# A minibinder against pyridoxamine 5'-phosphate oxidase

This site on a Terrabacteria group pyridoxamine 5'-phosphate oxidase posed a mixed chemical problem. Aromatic and aliphatic side chains, which favor burial, lay beside charged and hydroxyl groups, which need water or a polar partner. All structures and binding effects described here were computational estimates, untested by experiment.

Target sequence: MSVREREEFLAGTHIGVLSVPDGRAPLLIPIWYAYTPGGDVRISTSSGTRKYDLIRTAPAVGFAVQQEAMPYRYVSVDGPVAGHEPVDPAEYREWSIRYLGPEQGERFFAAVQDDLGGWVTFRIRPERWRTFDFGKEFT

Starting binder: MDEIAKLLIEYAEKYGSDISAEEIEELITKHSNDPKFFAFLAAFKQADEKTKEKILKLLLEWMQE

Computed backbone of the complex, before any changes:
């Protein structure tokens, strides 16, 4: 994929998989995320979990998304955790709508919005990219 | 997936719902190919215990629509 193609694919709506160092084999976590081309991958989780602690101390993490419908495509990135911040409720509402649709996303956000205290958004900087697009055949 | 069925059954029993374990398993089977089902699960895995219970309630309500 070109730079534009891989960034546009990652900016789409997918359930991603986060890879975090955890001793022998990394922890692999299906997770909601957000990405804007040129930026970092943003993921959110509650503090006080084991996965939160692992992410906080990791020198680098991986992140992958795929499309299983034809044409098959995937994008994988890895890099450092560039920073973290408290979850922004307005951003998490947008995620809820994007993943669950307008009706269920609003109901979901309304139900959980008062519990977002102590949730953290991590920013993962994509330093290395690996991509595949089955729709691109021999030229 | 077996774990989410157990949790929904436990939730239903705890709060006196009259939905049976068999009905819950049928709802899961009906919805398991819907992208929203997997989106609910991904959010569930990131939540603390109090929020997990709210997500289970929302998931069960959505599957019954």
């Amino acid at each position: 994929m070109s730079v534009r193609e891989r960034e546009e694919f990652l900016a789409g709506t997918h359930i991603g998989v986060l890879s975090v160092p955890d001793g022998r084999a990394p922890l692999l976590i299906p997770i909601w995320y957000a990405y804007t081309p040129g930026g970092d991958v943003r993921i959110s989780t509650s503090s006080g979990t084991r996965k939160y602690d692992l992410i906080r101390t990791a020198p680098a993490v991986g992140f992958a998304v795929q499309q299983e419908a034809m044409p098959y495509r995937y994008v994988s990135v890895d890099g450092p955790v560039a920073g973290h911040e408290p979850v922004d409720p307005a951003e998490y509402r947008e995620w809820s709508i994007r993943y669950l649709g307008p009706e269920q996303g609003e109901r979901f956000f309304a139900a959980v919005q008062d519990d977002l205290g102590g949730w953290v958004t991590f920013r993962i900087r994509p330093e290395r990219w690996r991509t595949f697009d089955f729709g691109k055949e021999f030229t | 997936m077996d774990e989410i069925a157990k949790l929904l059954i436990e939730y239903a029993e705890k709060y006196g719902s009259d939905i049976s374990a068999e009905e819950i398993e049928e709802l899961i089977t009906k919805h398991s190919n819907d992208p929203k089902f997997f989106a609910f699960l991904a959010a569930f895995k990131q939540a603390d215990e109090k929020t997990k219970e709210k997500i289970l309630k929302l998931l069960l309500e959505w599957m019954q629509e």

The 65-residue binder met the target mainly through helices 3 and 4. Each variant was made from, and compared with, the best design so far, called the working design. Mutations always refer to the binder.

## Helix 3 and its neighbors

Q46Y with K54Y underperformed badly in silico. Binder Gln46 had hydrogen-bonded to target Thr45 and Ser46, while Lys54 on helix 4 had formed a salt bridge with target Asp115. No reliable pose emerged, so crowding and the loss of charge remained only possible causes.

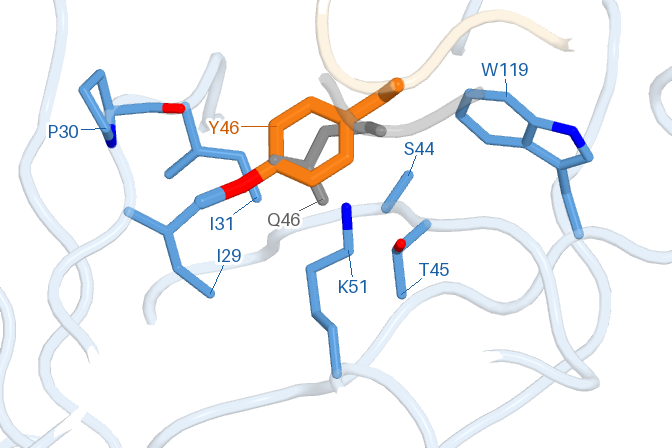
Q46Y near target Ile31, Thr45 and Trp119, with the old side chain gray, the new one orange and target residues blue. Each close-up shows one of several predicted models, with close polar atoms joined by dashes; the text goes by what most predictions agree on, which may be fewer bonds.

A39D with L58E was computed to be strongly unfavorable. Binder residue 39 stopped packing against target Trp32, and residue 58, on helix 4, left target Phe108. Carboxylates probably suited these nonpolar surroundings poorly.

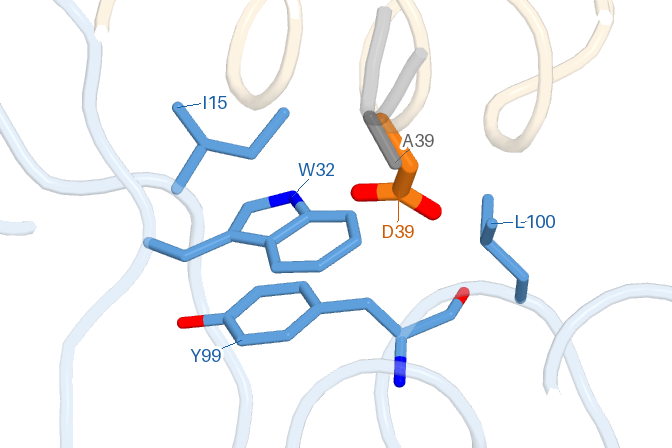
A39D with target Ile15, Trp32, Tyr99 and Leu100.

By the model, A39W with D48R was far less likely to bind. Binder Ala39 had nestled against target Trp32 and Tyr99, whereas loop residue Asp48 had only grazed the target. The complex could not be modelled with confidence; an indole may have been too large at position 39.

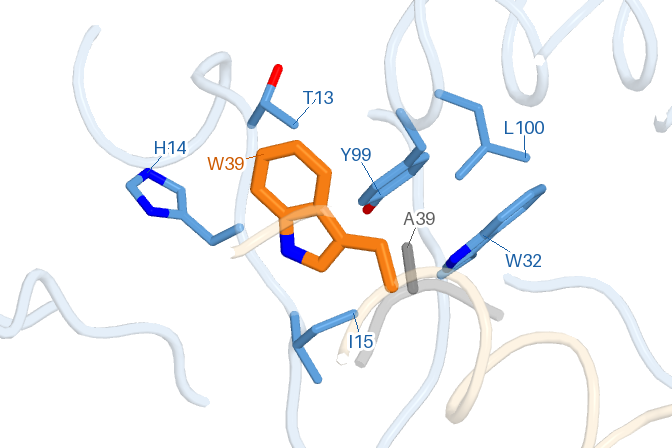
A39W with target Ile15, Trp32, Tyr99 and Leu100.

With Q46M and D48H, the modelled interface deteriorated. Binder Met46 still touched target Ile31 but lost Trp119, one hydrogen bond to Thr45 and the backbone pairing with Ser46. Binder His48 offered only glancing contact in return.

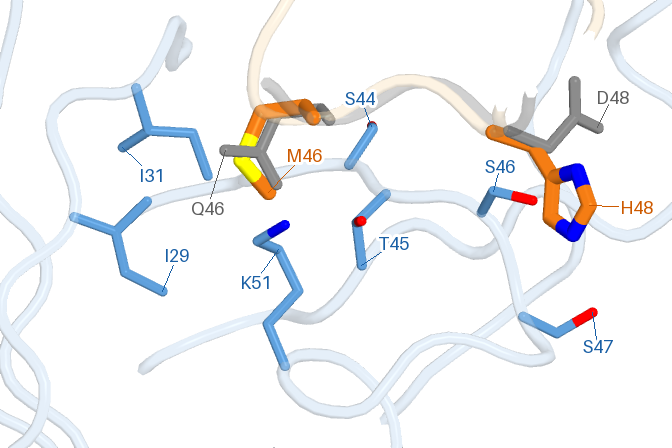
Q46M and D48H near target Ile31, Thr45, Ser46 and Ser47.

## Helix 4 and the aromatic patch

L58V was predicted to be advantageous and entered the working design. The shorter side chain stayed on target Phe108 and traded Ala111 for Arg107, although binder Lys54 lost its hydrogen bond to the Ala111 backbone. A compact hydrophobic group may have seated helix 4 more comfortably.

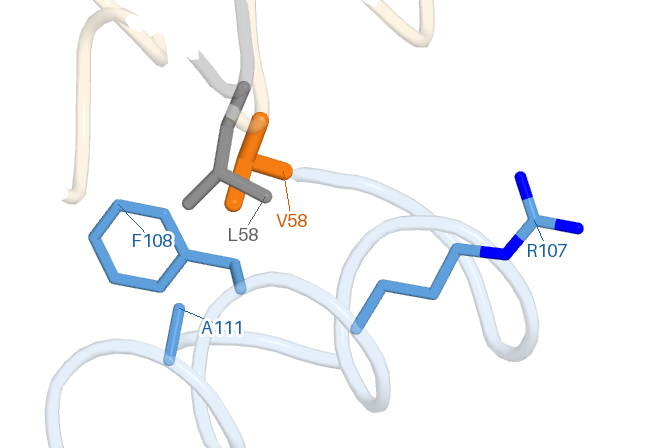
L58V with target Arg107, Phe108 and Ala111.

A39G with A47S underperformed in silico. Binder Gly39 retained the backbone hydrogen bond to target Trp32 but no longer packed against Tyr99, while Ser47 touched target Trp119 as alanine had. Removing the methyl group at 39 plausibly cost both packing and helix stability.

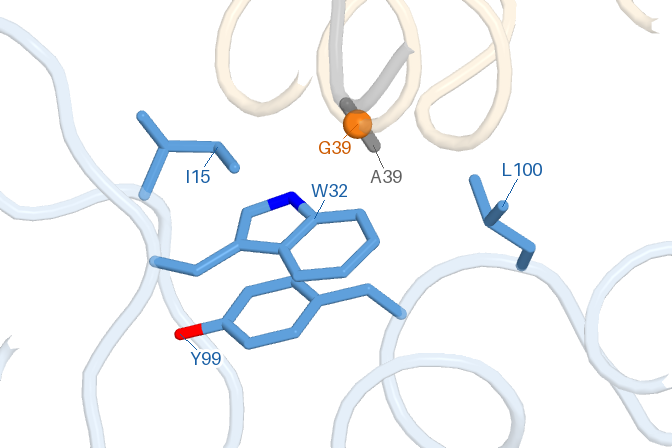
A39G with target Ile15, Trp32, Tyr99 and Leu100.

Combining A39F and A43Y was predicted to be severely damaging. The binder's alanines had lain against target Tyr99, Trp32 and Phe108, and their replacement left no credible pose. This face of helix 3 probably lacked room for the added rings.

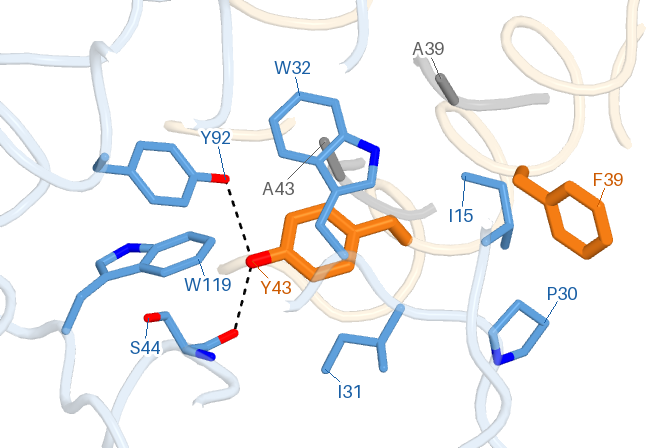
A43Y and A39F near target Ile15, Ile31, Trp32 and Tyr92.

## Around helix 3 and the target strands

D34E was predicted to be tolerated, with little change, and was not retained. Neither acid made a steady target contact from this binder loop, though binder Lys36 newly touched target Gln104.

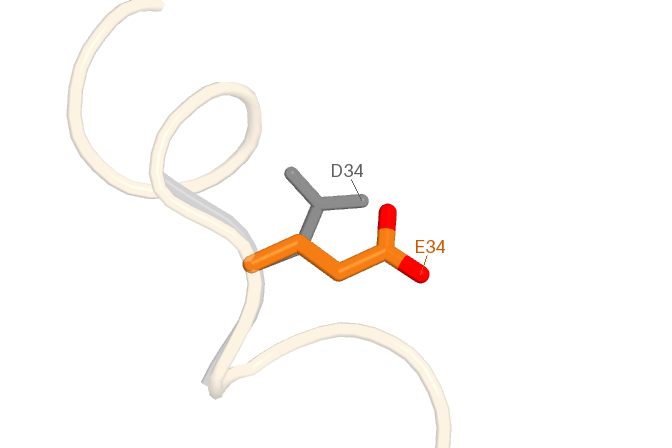
D34E, with no target residue near enough to draw.

K45S was computed to be unfavorable. Like lysine, binder Ser45 hydrogen-bonded through its backbone to target Lys51, so the contacts did not explain the decline.

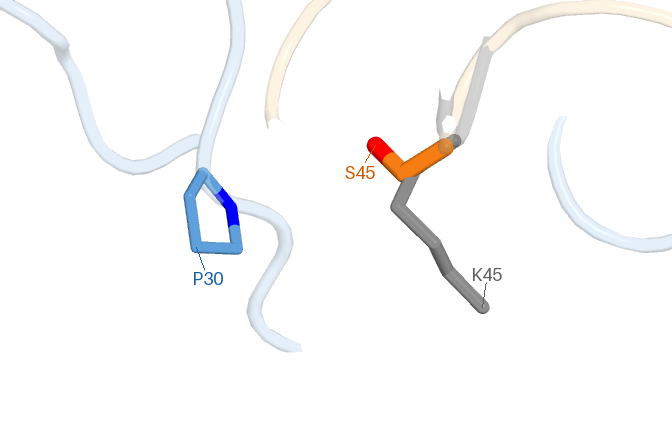
K45S beside target Pro30.

The modelled interface deteriorated sharply with A42V and V58F. Binder Val42 reached beyond target Ile15 to Pro30, Ile31 and Trp32, and Phe58 kept valine's partners, but binder Glu65 lost its hydrogen bond to target Gln104. Extra bulk at either position may have displaced the helices despite the added contacts.

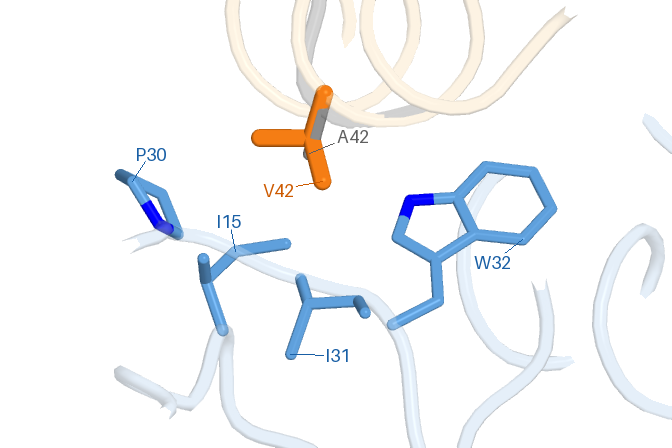
A42V with target Ile15, Pro30, Ile31 and Trp32.

K45S with Q46A outperformed the working design in silico, and both were carried forward. Binder Ala46 gave up glutamine's side-chain hydrogen bond to target Thr45 and its packing on Lys51, but kept the backbone bonds and touched Ile31, Thr45 and Trp119. Binder Ser45 now hydrogen-bonded to the target Pro30 backbone, Ala42 reached Ile31, and Asp48 bonded to Ser46. Since K45S alone had fared worse, the gain appeared to need Ala46, perhaps because it let helix 3 settle closer.

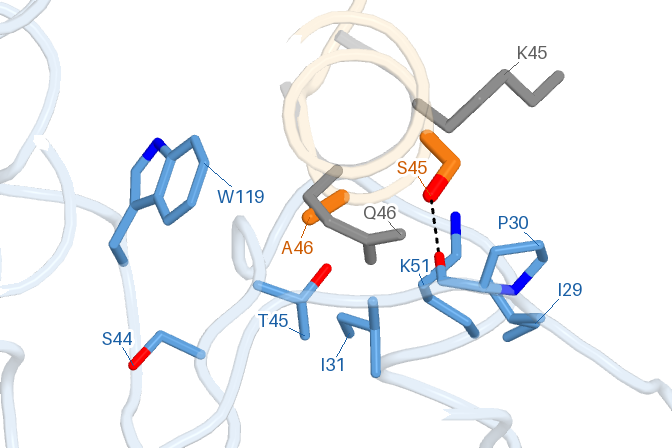
Q46A and K45S near target Pro30, Ile31, Thr45 and Trp119.

## Helix 1 and the interface around residue 46

E3P made the binder much less likely to bind, by the model. Neither residue had a steady target contact at this helix 1 position, leaving the loss unexplained by the interface.

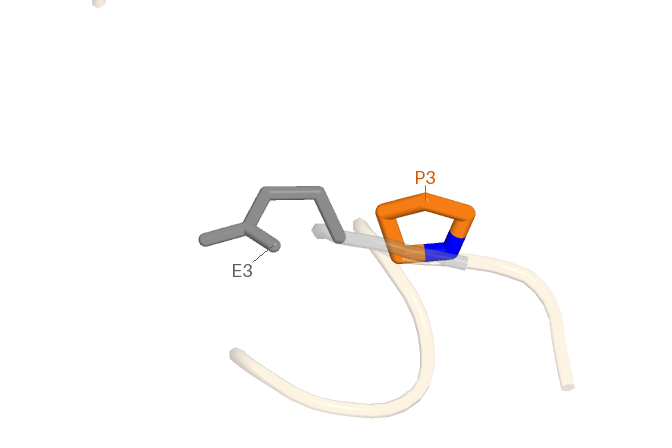
E3P, with no target residue within drawing range.

F40I with A46Q was computed to be highly unfavorable. Binder Ile40 held target Leu100 but lost Phe108, suggesting that the phenyl ring's reach mattered. Restoring Gln46 recovered its Thr45 hydrogen bond, yet binder Ala42, Ser45 and Asp48 lost their links to target Ile31, the Pro30 backbone and the Ser46 hydrogen-bond partner, respectively. Either mutation could have driven the decline.

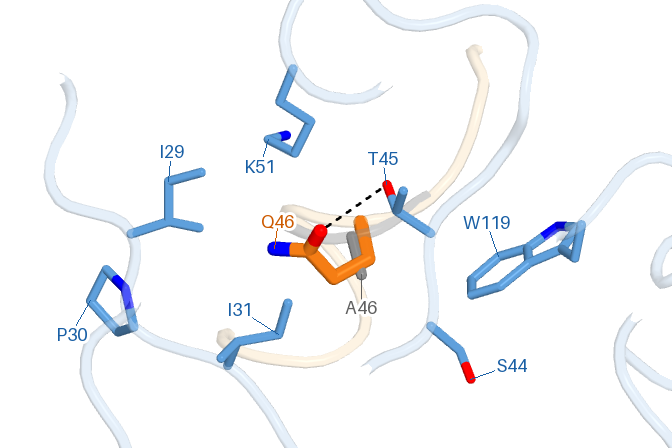
A46Q with target Ile31, Thr45, Lys51 and Trp119.

The modelled interface improved with F38K and D48N, and both joined the working design. On helix 3, position 38 exchanged packing against target Ile15 for a salt bridge with Glu68. Binder Asn48 stayed against target Ser46, now hydrogen-bonding through its backbone, and binder Thr51 gained contact with target Trp119. The new charge pair and the neutral loop residue may each have helped.

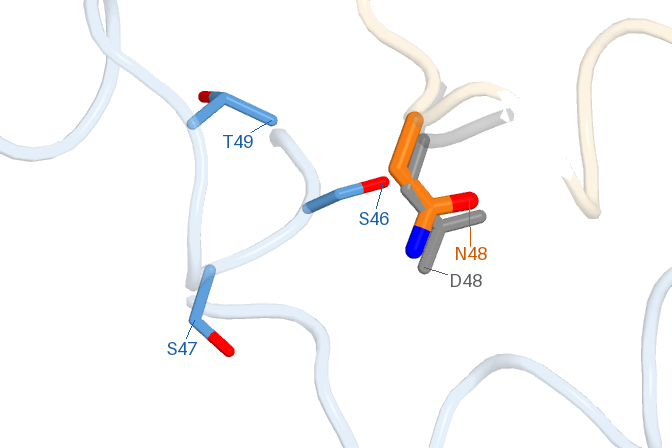
D48N with target Ser46, Ser47 and Thr49.

S45A with A46E underperformed by a wide margin in silico. Binder Glu46 gained a salt bridge with target Lys51 but lost the backbone bond to Thr45. Binder Ala45 no longer touched target Pro30, and the Lys38 salt bridge disappeared. The new ion pair may not have repaid the cost of enclosing a carboxylate.

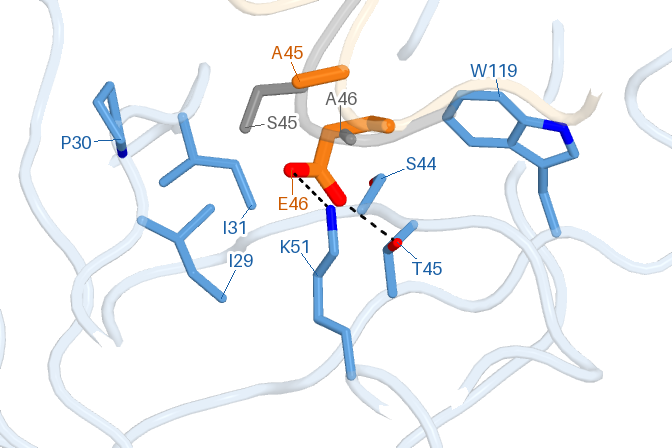
A46E and S45A near target Pro30, Ile31, Thr45 and Lys51.

E3P with Y15N was computed to be roughly neutral and was not adopted. Neither helix 1 position steadily touched the target before or after. The contacts did not reveal why Pro3 was tolerated in this setting, so its earlier penalty could not be generalized.

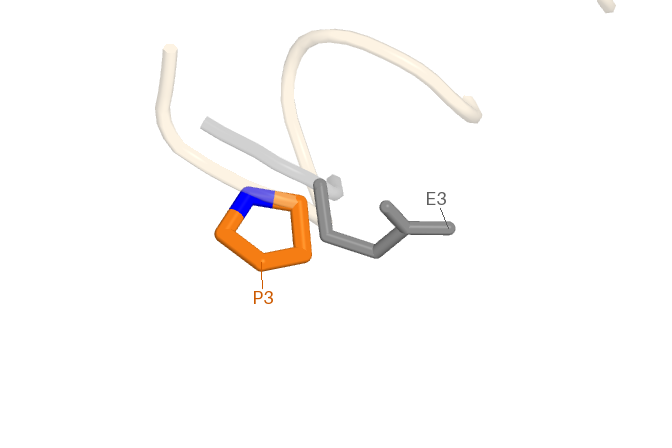
E3P, again without a target residue close enough to draw.

## The whole interface

The best design carried F38K, K45S, Q46A, D48N and L58V. It far outperformed the starting binder in silico, with a confidently predicted interface.

Final binder: MDEIAKLLIEYAEKYGSDISAEEIEELITKHSNDPKFKAFLAAFSAANEKTKEKILKVLLEWMQE

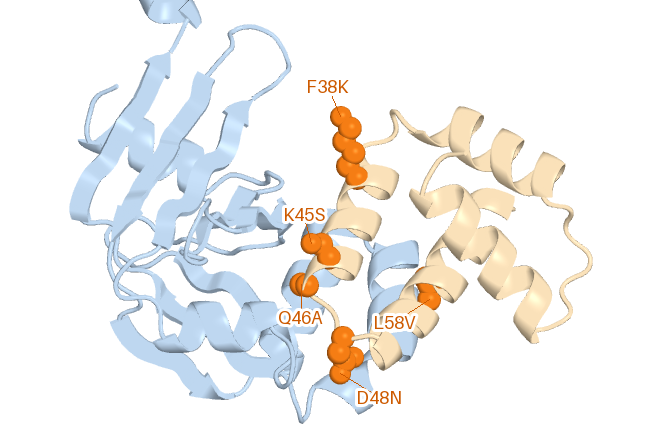
The final complex, with the target pale blue, the binder pale orange and side chains differing from the start as orange spheres.

The predictions favored small side chains along the binder's helix 3: alanines at 39 and 43 against target Trp32, Tyr99 and Phe108, at 42 against Ile15, Pro30 and Ile31, and at 46 against Ile31, Thr45 and Trp119. Ser45 was favored only alongside Ala46. Backbone hydrogen bonds to target Trp32, Thr45, Ser46 and Lys51 accompanied this close fit.

Target Phe108 was best met by hydrophobic binder residues, namely Phe40, the unvaried Ile55 and a compact Val58. Polar partners lay around the edge, with binder Lys38 at target Glu68, Asn48 at Ser46, Lys50 and Lys54 at Asp115, and Glu65 at Arg107.

The models disfavored variants with added bulk at 39, 42, 43, 46 or 58, acids at 39, 46 or 58, or glycine at 39. These all came as paired mutations, so the pattern was firmer than any single assignment: the predictions favored compact packing in the center, with charges kept to the rim.